# Side-chain choices in a minibinder against a phage tail protein

The target is a phage tail protein: MIEINGTQHEQFVWVDEFNYQAIAEQSERALNGAPHIEKTAIHVGRPITLQSQLESATIYKALFAHATSTLTDFTITIRGTVYQVMWDHSQQPVTGTPIAMYSDAEPEHFQDVTLKLKTV

The starting binder is: GLSDDEQIEIVVAMMRALNREYRAAREAGESDEELAEFNAILNALKRELKRLHIQRYRRRKAEKLLNQ

Predicted starting complex, target first:
Amino acid sequence: MIEINGTQHEQFVWVDEFNYQAIAEQSERALNGAPHIEKTAIHVGRPITLQSQLESATIYKALFAHATSTLTDFTITIRGTVYQVMWDHSQQPVTGTPIAMYSDAEPEHFQDVTLKLKTV
Amino acid sequence: GLSDDEQIEIVVAMMRALNREYRAAREAGESDEELAEFNAILNALKRELKRLHIQRYRRRKAEKLLNQ
Repeated sequence: MIEINGTQHEQFVWVDEFNYQAIAEQSERALNGAPHIEKTAIHVGRPITLQSQLESATIYKALFAHATSTLTDFTITIRGTVYQVMWDHSQQPVTGTPIAMYSDAEPEHFQDVTLKLKTV
Repeated sequence: GLSDDEQIEIVVAMMRALNREYRAAREAGESDEELAEFNAILNALKRELKRLHIQRYRRRKAEKLLNQ
């Protein structure tokens, strides 16, 4: 169960939860010419990519609108844990593919809905 | 005979139920092979959902033309 903008979403999966190492490596040259390598824990900017196989157009449009209007941090809840996040506008933060497209009707469902967030 | 709306509702319900199982399997640490099996079934349901949406659209458009 994932809560976003006051709405409970049961179909999203955190697809990159276990693919992130919070360590930065830096390399610089000491005065004797040898490399100096430093490693630092990274505590912010962790990607959170959420994906759903199928969402209603109502839900998709609400998420898309929230990403368009919300340029500051907010909270989400994933399995009871609260995360401070922002939409990742360096990418397309909300994407999805309509199940079917028509010239004279709006799609009712979107597939492969992807939400791209980052911790702050 | 199920209506187009009823058939769509059934496929949506099947996809939602299967996605819940997929999420549980991921959290339990199931193998990549087992997770791929869930995705294959979901992809088949996506194709069926698209077919049903197009079928319903065509029938609604034909019905609208008959009522004009």

Every structure and outcome here reflects a computed prediction of the interface rather than a laboratory measurement.

## The V13 and Y102 loops of the target

Problem: What do R26F in helix 1 and I54D in helix 2 do to the starting binder?

Solution: Predicted affinity rises, and this mutant becomes the baseline for further mutations. F26 keeps arginine's contact with target V13 and also reaches V15. I54 only grazes target A100 and Y102, whereas D54 hydrogen-bonds to Y102. Elsewhere, binder N19 and N39 gain contacts with target Q53. Broader hydrophobic packing and new hydrogen bonds could both help, so neither mutation gets sole credit.

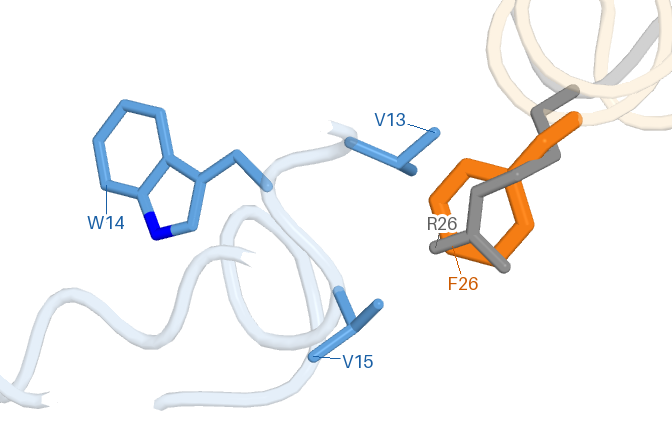
Binder mutation R26F, with the old side chain gray, the new one orange, and target V13, W14 and V15 blue. The close-ups each come from a single predicted structure, whose polar contacts are dashed; the text counts only contacts that most of the models share.

Problem: How does R56P in helix 2 fare?

Solution: It is predicted to be severely damaging, so the baseline stays. R56 forms a salt bridge with target E108, while the proline mutant cannot be placed reliably on the target. Proline lacks a backbone amide hydrogen and probably disrupts the helix.

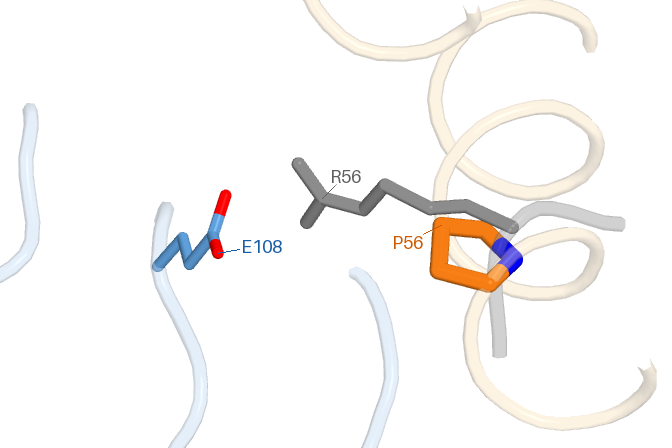
Binder mutation R56P beside target E108.

Problem: What follows from K61R, late in helix 2?

Solution: The mutation is predicted to be tolerated but is not kept. K61 forms a salt bridge with target D104, whereas arginine, though also positive, finds no lasting partner. That bridge appears to contribute little.

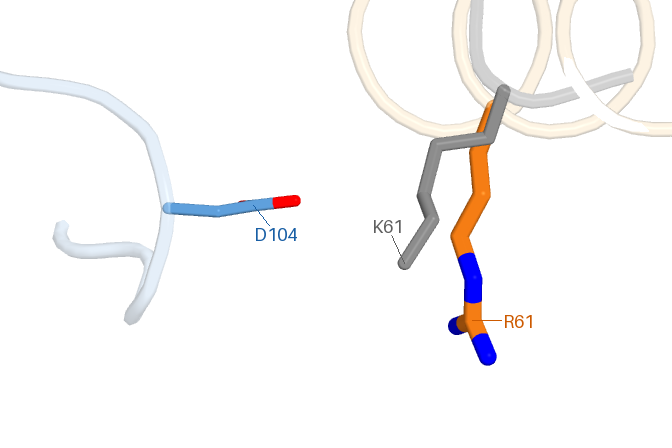
Binder mutation K61R beside target D104.

Problem: What if E27A in helix 1 accompanies H53W in helix 2?

Solution: The predicted effect is strongly negative, and both are dropped. Alanine loses E27's salt bridge to target R79. W53 retains histidine's contacts with target A100 and Y102 and adds P107 and E108. The lost bridge or an awkward fit for the bulky ring could be responsible.

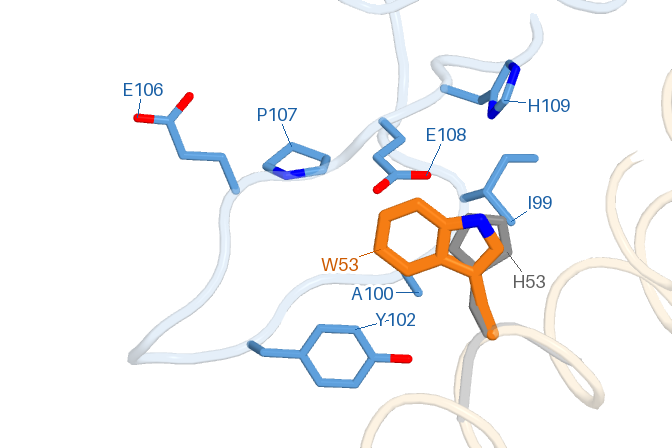
Binder mutation H53W among target residues including A100, Y102, P107 and E108.

## Target L54 and the flanking loops

Problem: Does M15I in helix 1 change anything?

Solution: This mutant is expected to be a stronger binder and becomes the baseline. Both side chains rest against target L54, and the more rigid, branched isoleucine may fit it better. Binder R20 loses its salt bridge to target E10, and binder Y22 leaves target V13, so contacts alone do not explain the gain.

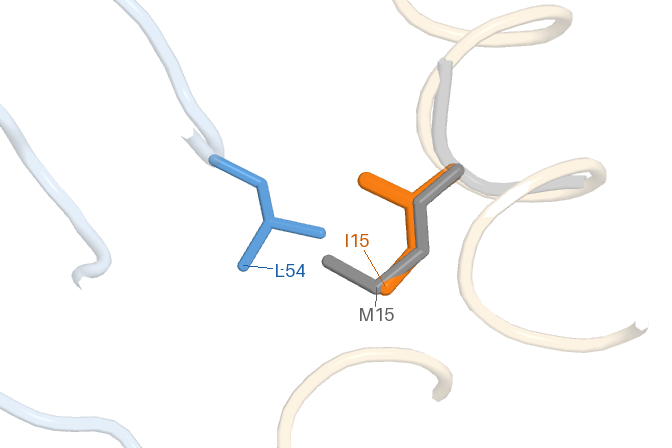
Binder mutation M15I beside target L54.

Problem: What is the effect of R23A in helix 1?

Solution: Predicted affinity is about the same, and the baseline stands. R23 hydrogen-bonds to the target backbone at E10 and F12 and lies against Q11 and V13, while alanine merely brushes V13. Arginine's contacts may only just repay the cost of immobilizing a long, charged side chain.

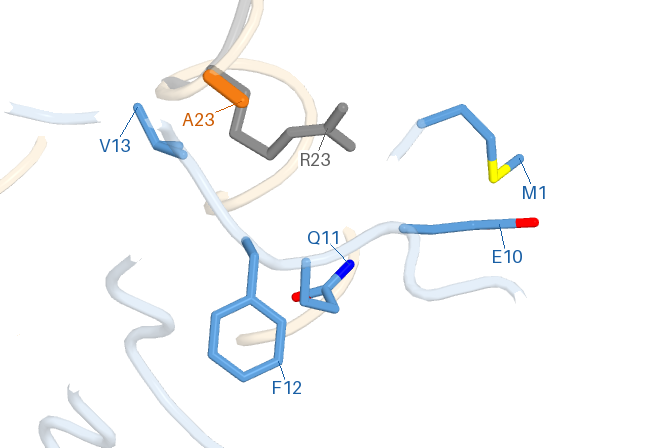
Binder mutation R23A with target E10, Q11, F12 and V13.

Problem: How do F26M in helix 1 and Y57F in helix 2 perform together?

Solution: Predicted affinity falls sharply, so neither is retained. M26 still touches target V13 but no longer reaches V15. F57 stays against target Y102 and D104 but lacks the hydroxyl that hydrogen-bonds to D104. Either loss, or both, could matter.

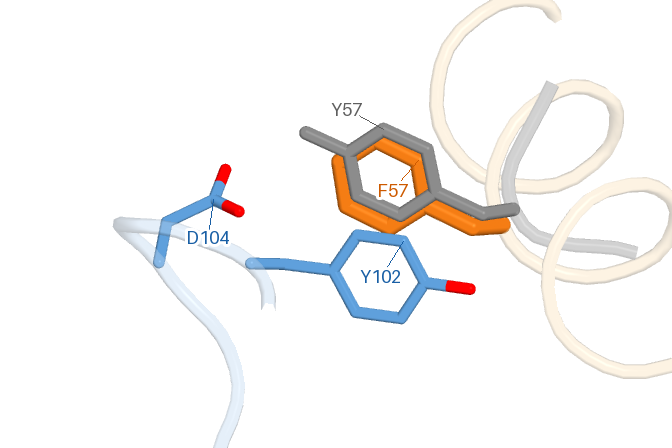
Binder mutation Y57F with target Y102 and D104.

## Helix 2 along the target's I99 to E108 stretch

Problem: What does K61T do in helix 2?

Solution: Its predicted effect is neutral, and K61 stays. Short, uncharged threonine gives up the salt bridge to target D104 and makes no stable contact instead. As with K61R, the bridge seems dispensable.

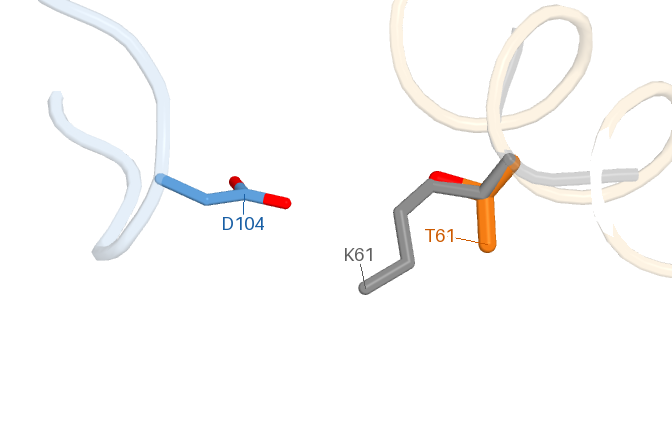
Binder mutation K61T beside target D104.

Problem: What happens when helix 2 carries K50Y and R56K?

Solution: The mutant is expected to be a much weaker binder and is set aside. K50 only skims target I99, whereas Y50 packs against I99 and A100. K56 preserves the salt bridge to target E108, although binder D5 now lies near that same acidic residue. Repulsion may contribute, but the mutations' effects cannot be separated.

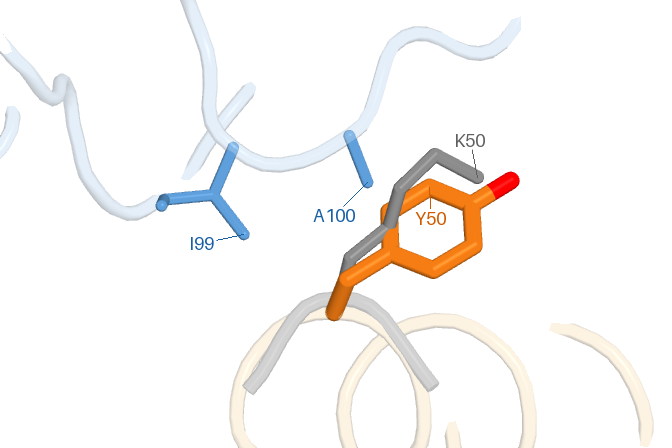
Binder mutation K50Y with target I99 and A100.

Problem: Where do D54L and R56E, both in helix 2, leave the design?

Solution: The pair is predicted to be tolerated, without displacing the baseline. L54 trades hydrogen bonding with target Y102 for packing against A100. E56 replaces the salt bridge to target E108 with a like-charge encounter. Meanwhile, binder K46 and L49 gain contacts with target I99 and H109, respectively. Added packing may offset the polar losses, or those polar contacts may matter little.

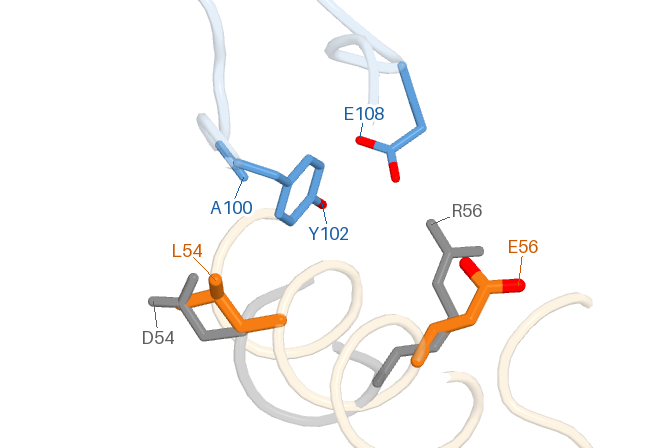
Binder mutations D54L and R56E with target A100, Y102 and E108.

Problem: How does Y57Q in helix 2 compare with the baseline?

Solution: Predicted affinity holds steady, and Y57 remains. Glutamine loses tyrosine's packing against target D104 but still hydrogen-bonds to it and touches Y102. An aromatic ring therefore seems unnecessary here.

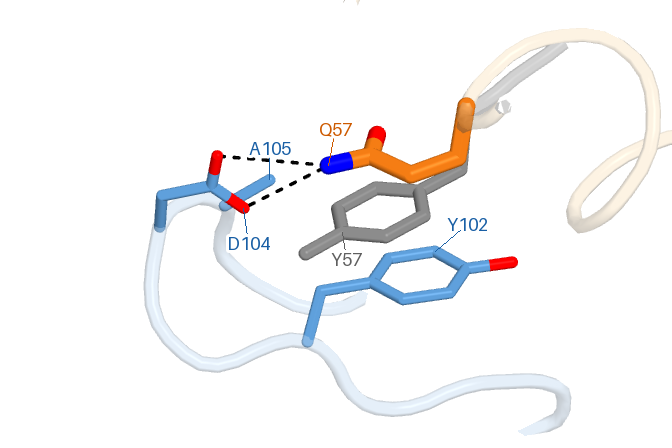
Binder mutation Y57Q with target Y102, D104 and A105.

## The target's Q11 region and Y102 loop

Problem: What comes of R23I in helix 1?

Solution: It is predicted to be advantageous and joins the baseline. Isoleucine gives up arginine's hydrogen bonds to the target backbone at E10 and F12 but keeps the packing against Q11 and V13. Since alanine is neutral, the gain plausibly comes from covering this surface with a compact hydrophobic group that is cheaper to bury than arginine.

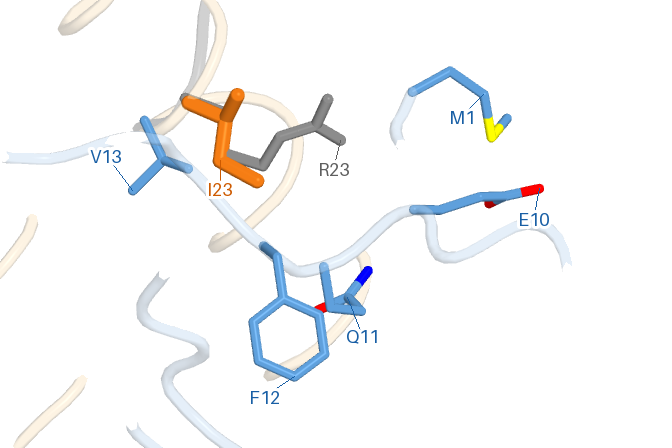
Binder mutation R23I with target E10, Q11, F12 and V13.

Problem: What results from pairing I23L in helix 1 with R56K in helix 2?

Solution: Predicted affinity falls steeply, and the baseline is unchanged. L23 touches target Q11 and V13 as isoleucine does, and K56 still pairs with target E108, so these contacts do not explain the drop. Binder D5 again approaches target E108. This repeat casts suspicion on R56K, although neither mutant isolates it.

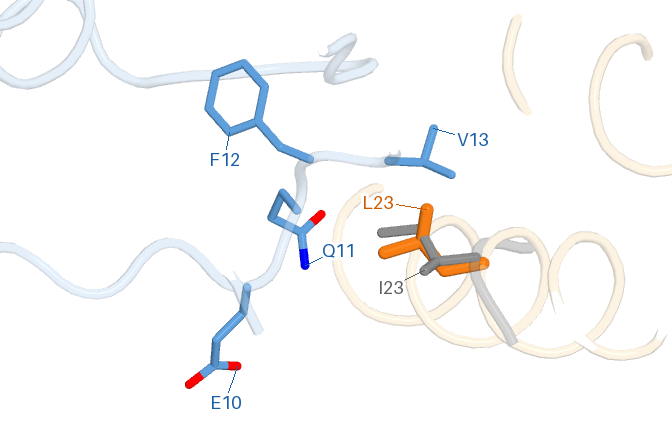
Binder mutation I23L with target E10, Q11, F12 and V13.

Problem: Does Y57H in helix 2 make a difference?

Solution: It is predicted to be tolerated and is not adopted. Like glutamine, histidine loses packing against target D104 while keeping the hydrogen bond to it and the contact with Y102. The ability to donate that bond may matter more than size.

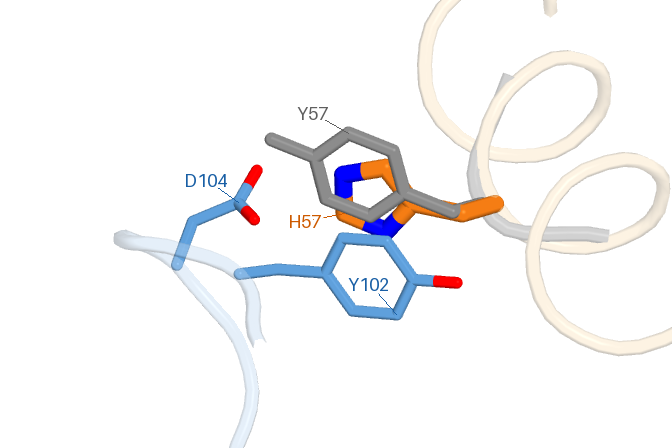
Binder mutation Y57H with target Y102 and D104.

Problem: How does the binder respond to H53D in helix 2?

Solution: The predicted effect is negligible, so H53 stays. Aspartate loses histidine's packing against target A100 and E108 and its hydrogen bond to H109, but the backbone hydrogen bond with Y102 persists. Binder K46 and L49 gain packing against target I99 and H109, which may compensate.

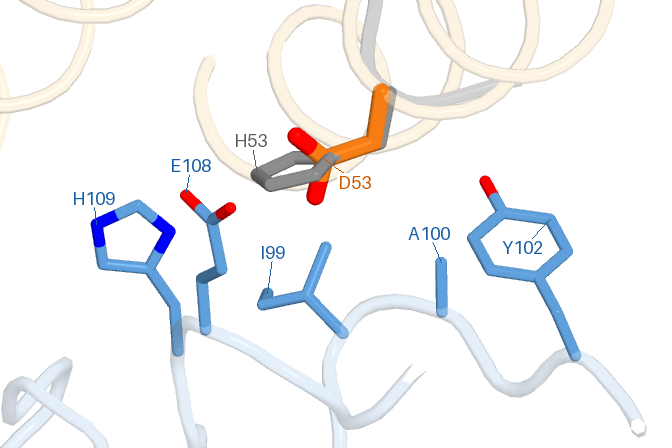
Binder mutation H53D with target I99, A100, Y102, E108 and H109.

Problem: What do the neighbouring helix 1 mutations N19Y and R20Q do?

Solution: Together they are predicted to be highly damaging, and neither is kept. N19 hydrogen-bonds to target Q11's side chain and backbone and touches Q53. Y19 loses the side-chain bond and extends to target Q51 and S52. Q20 hydrogen-bonds to target E10's backbone, which R20 hardly reaches. Elsewhere, binder R16, F26 and N39 lose contacts with target Q11, V15 and Q53, respectively. Tyrosine's bulk may shift the interface, though R20Q could share responsibility.

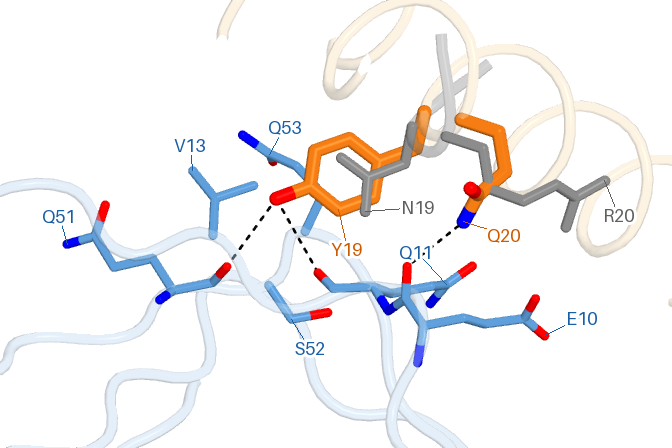
Binder mutations N19Y and R20Q with target E10, Q11, V13, Q51, S52 and Q53.

## The whole interface

The best design carries M15I, R23I, R26F and I54D. Its interface is modelled with confidence, and it is expected to be a much stronger binder than the start.

Its sequence is: GLSDDEQIEIVVAMIRALNREYIAAFEAGESDEELAEFNAILNALKRELKRLHDQRYRRRKAEKLLNQ

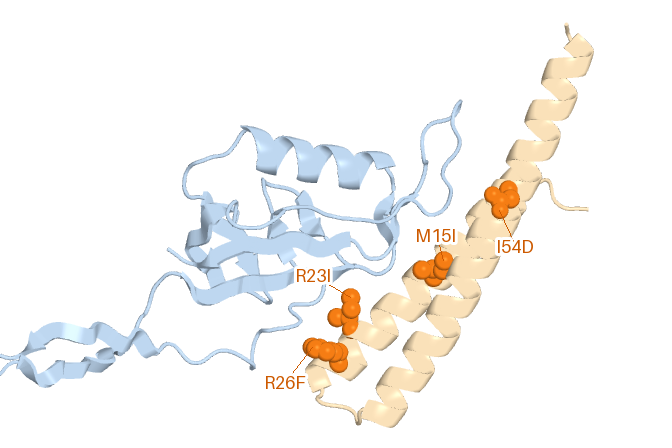
The final complex, with the target pale blue, the binder pale orange and side chains that differ from the start as orange spheres.

On binder helix 1, the predictions favor hydrophobic side chains: isoleucine at 15 against target L54, and isoleucine at 23 against target Q11 and V13. Paired mutations give less direct support to phenylalanine at 26 across target V13 and V15, a small polar residue at 19 beside target Q11, and an acid at 27 facing target R79.

On helix 2, the favored design places N39, L42 and K46 against target Q53, and L49 against target L54 and I99, though these positions are untested. Binder positions 53 and 54 meet the target's Y102 loop, with histidine or aspartate accepted at 53, and aspartate or, alongside R56E, leucine at 54. Position 57 appears to suit a hydrogen-bond donor for target D104, while 61 is permissive.

The predictions argue against proline at binder position 56. They also suggest caution with lysine there and with large aromatics at 19, 50 and 53, each seen only in paired mutants. Extra contacts alone do not ensure higher predicted affinity.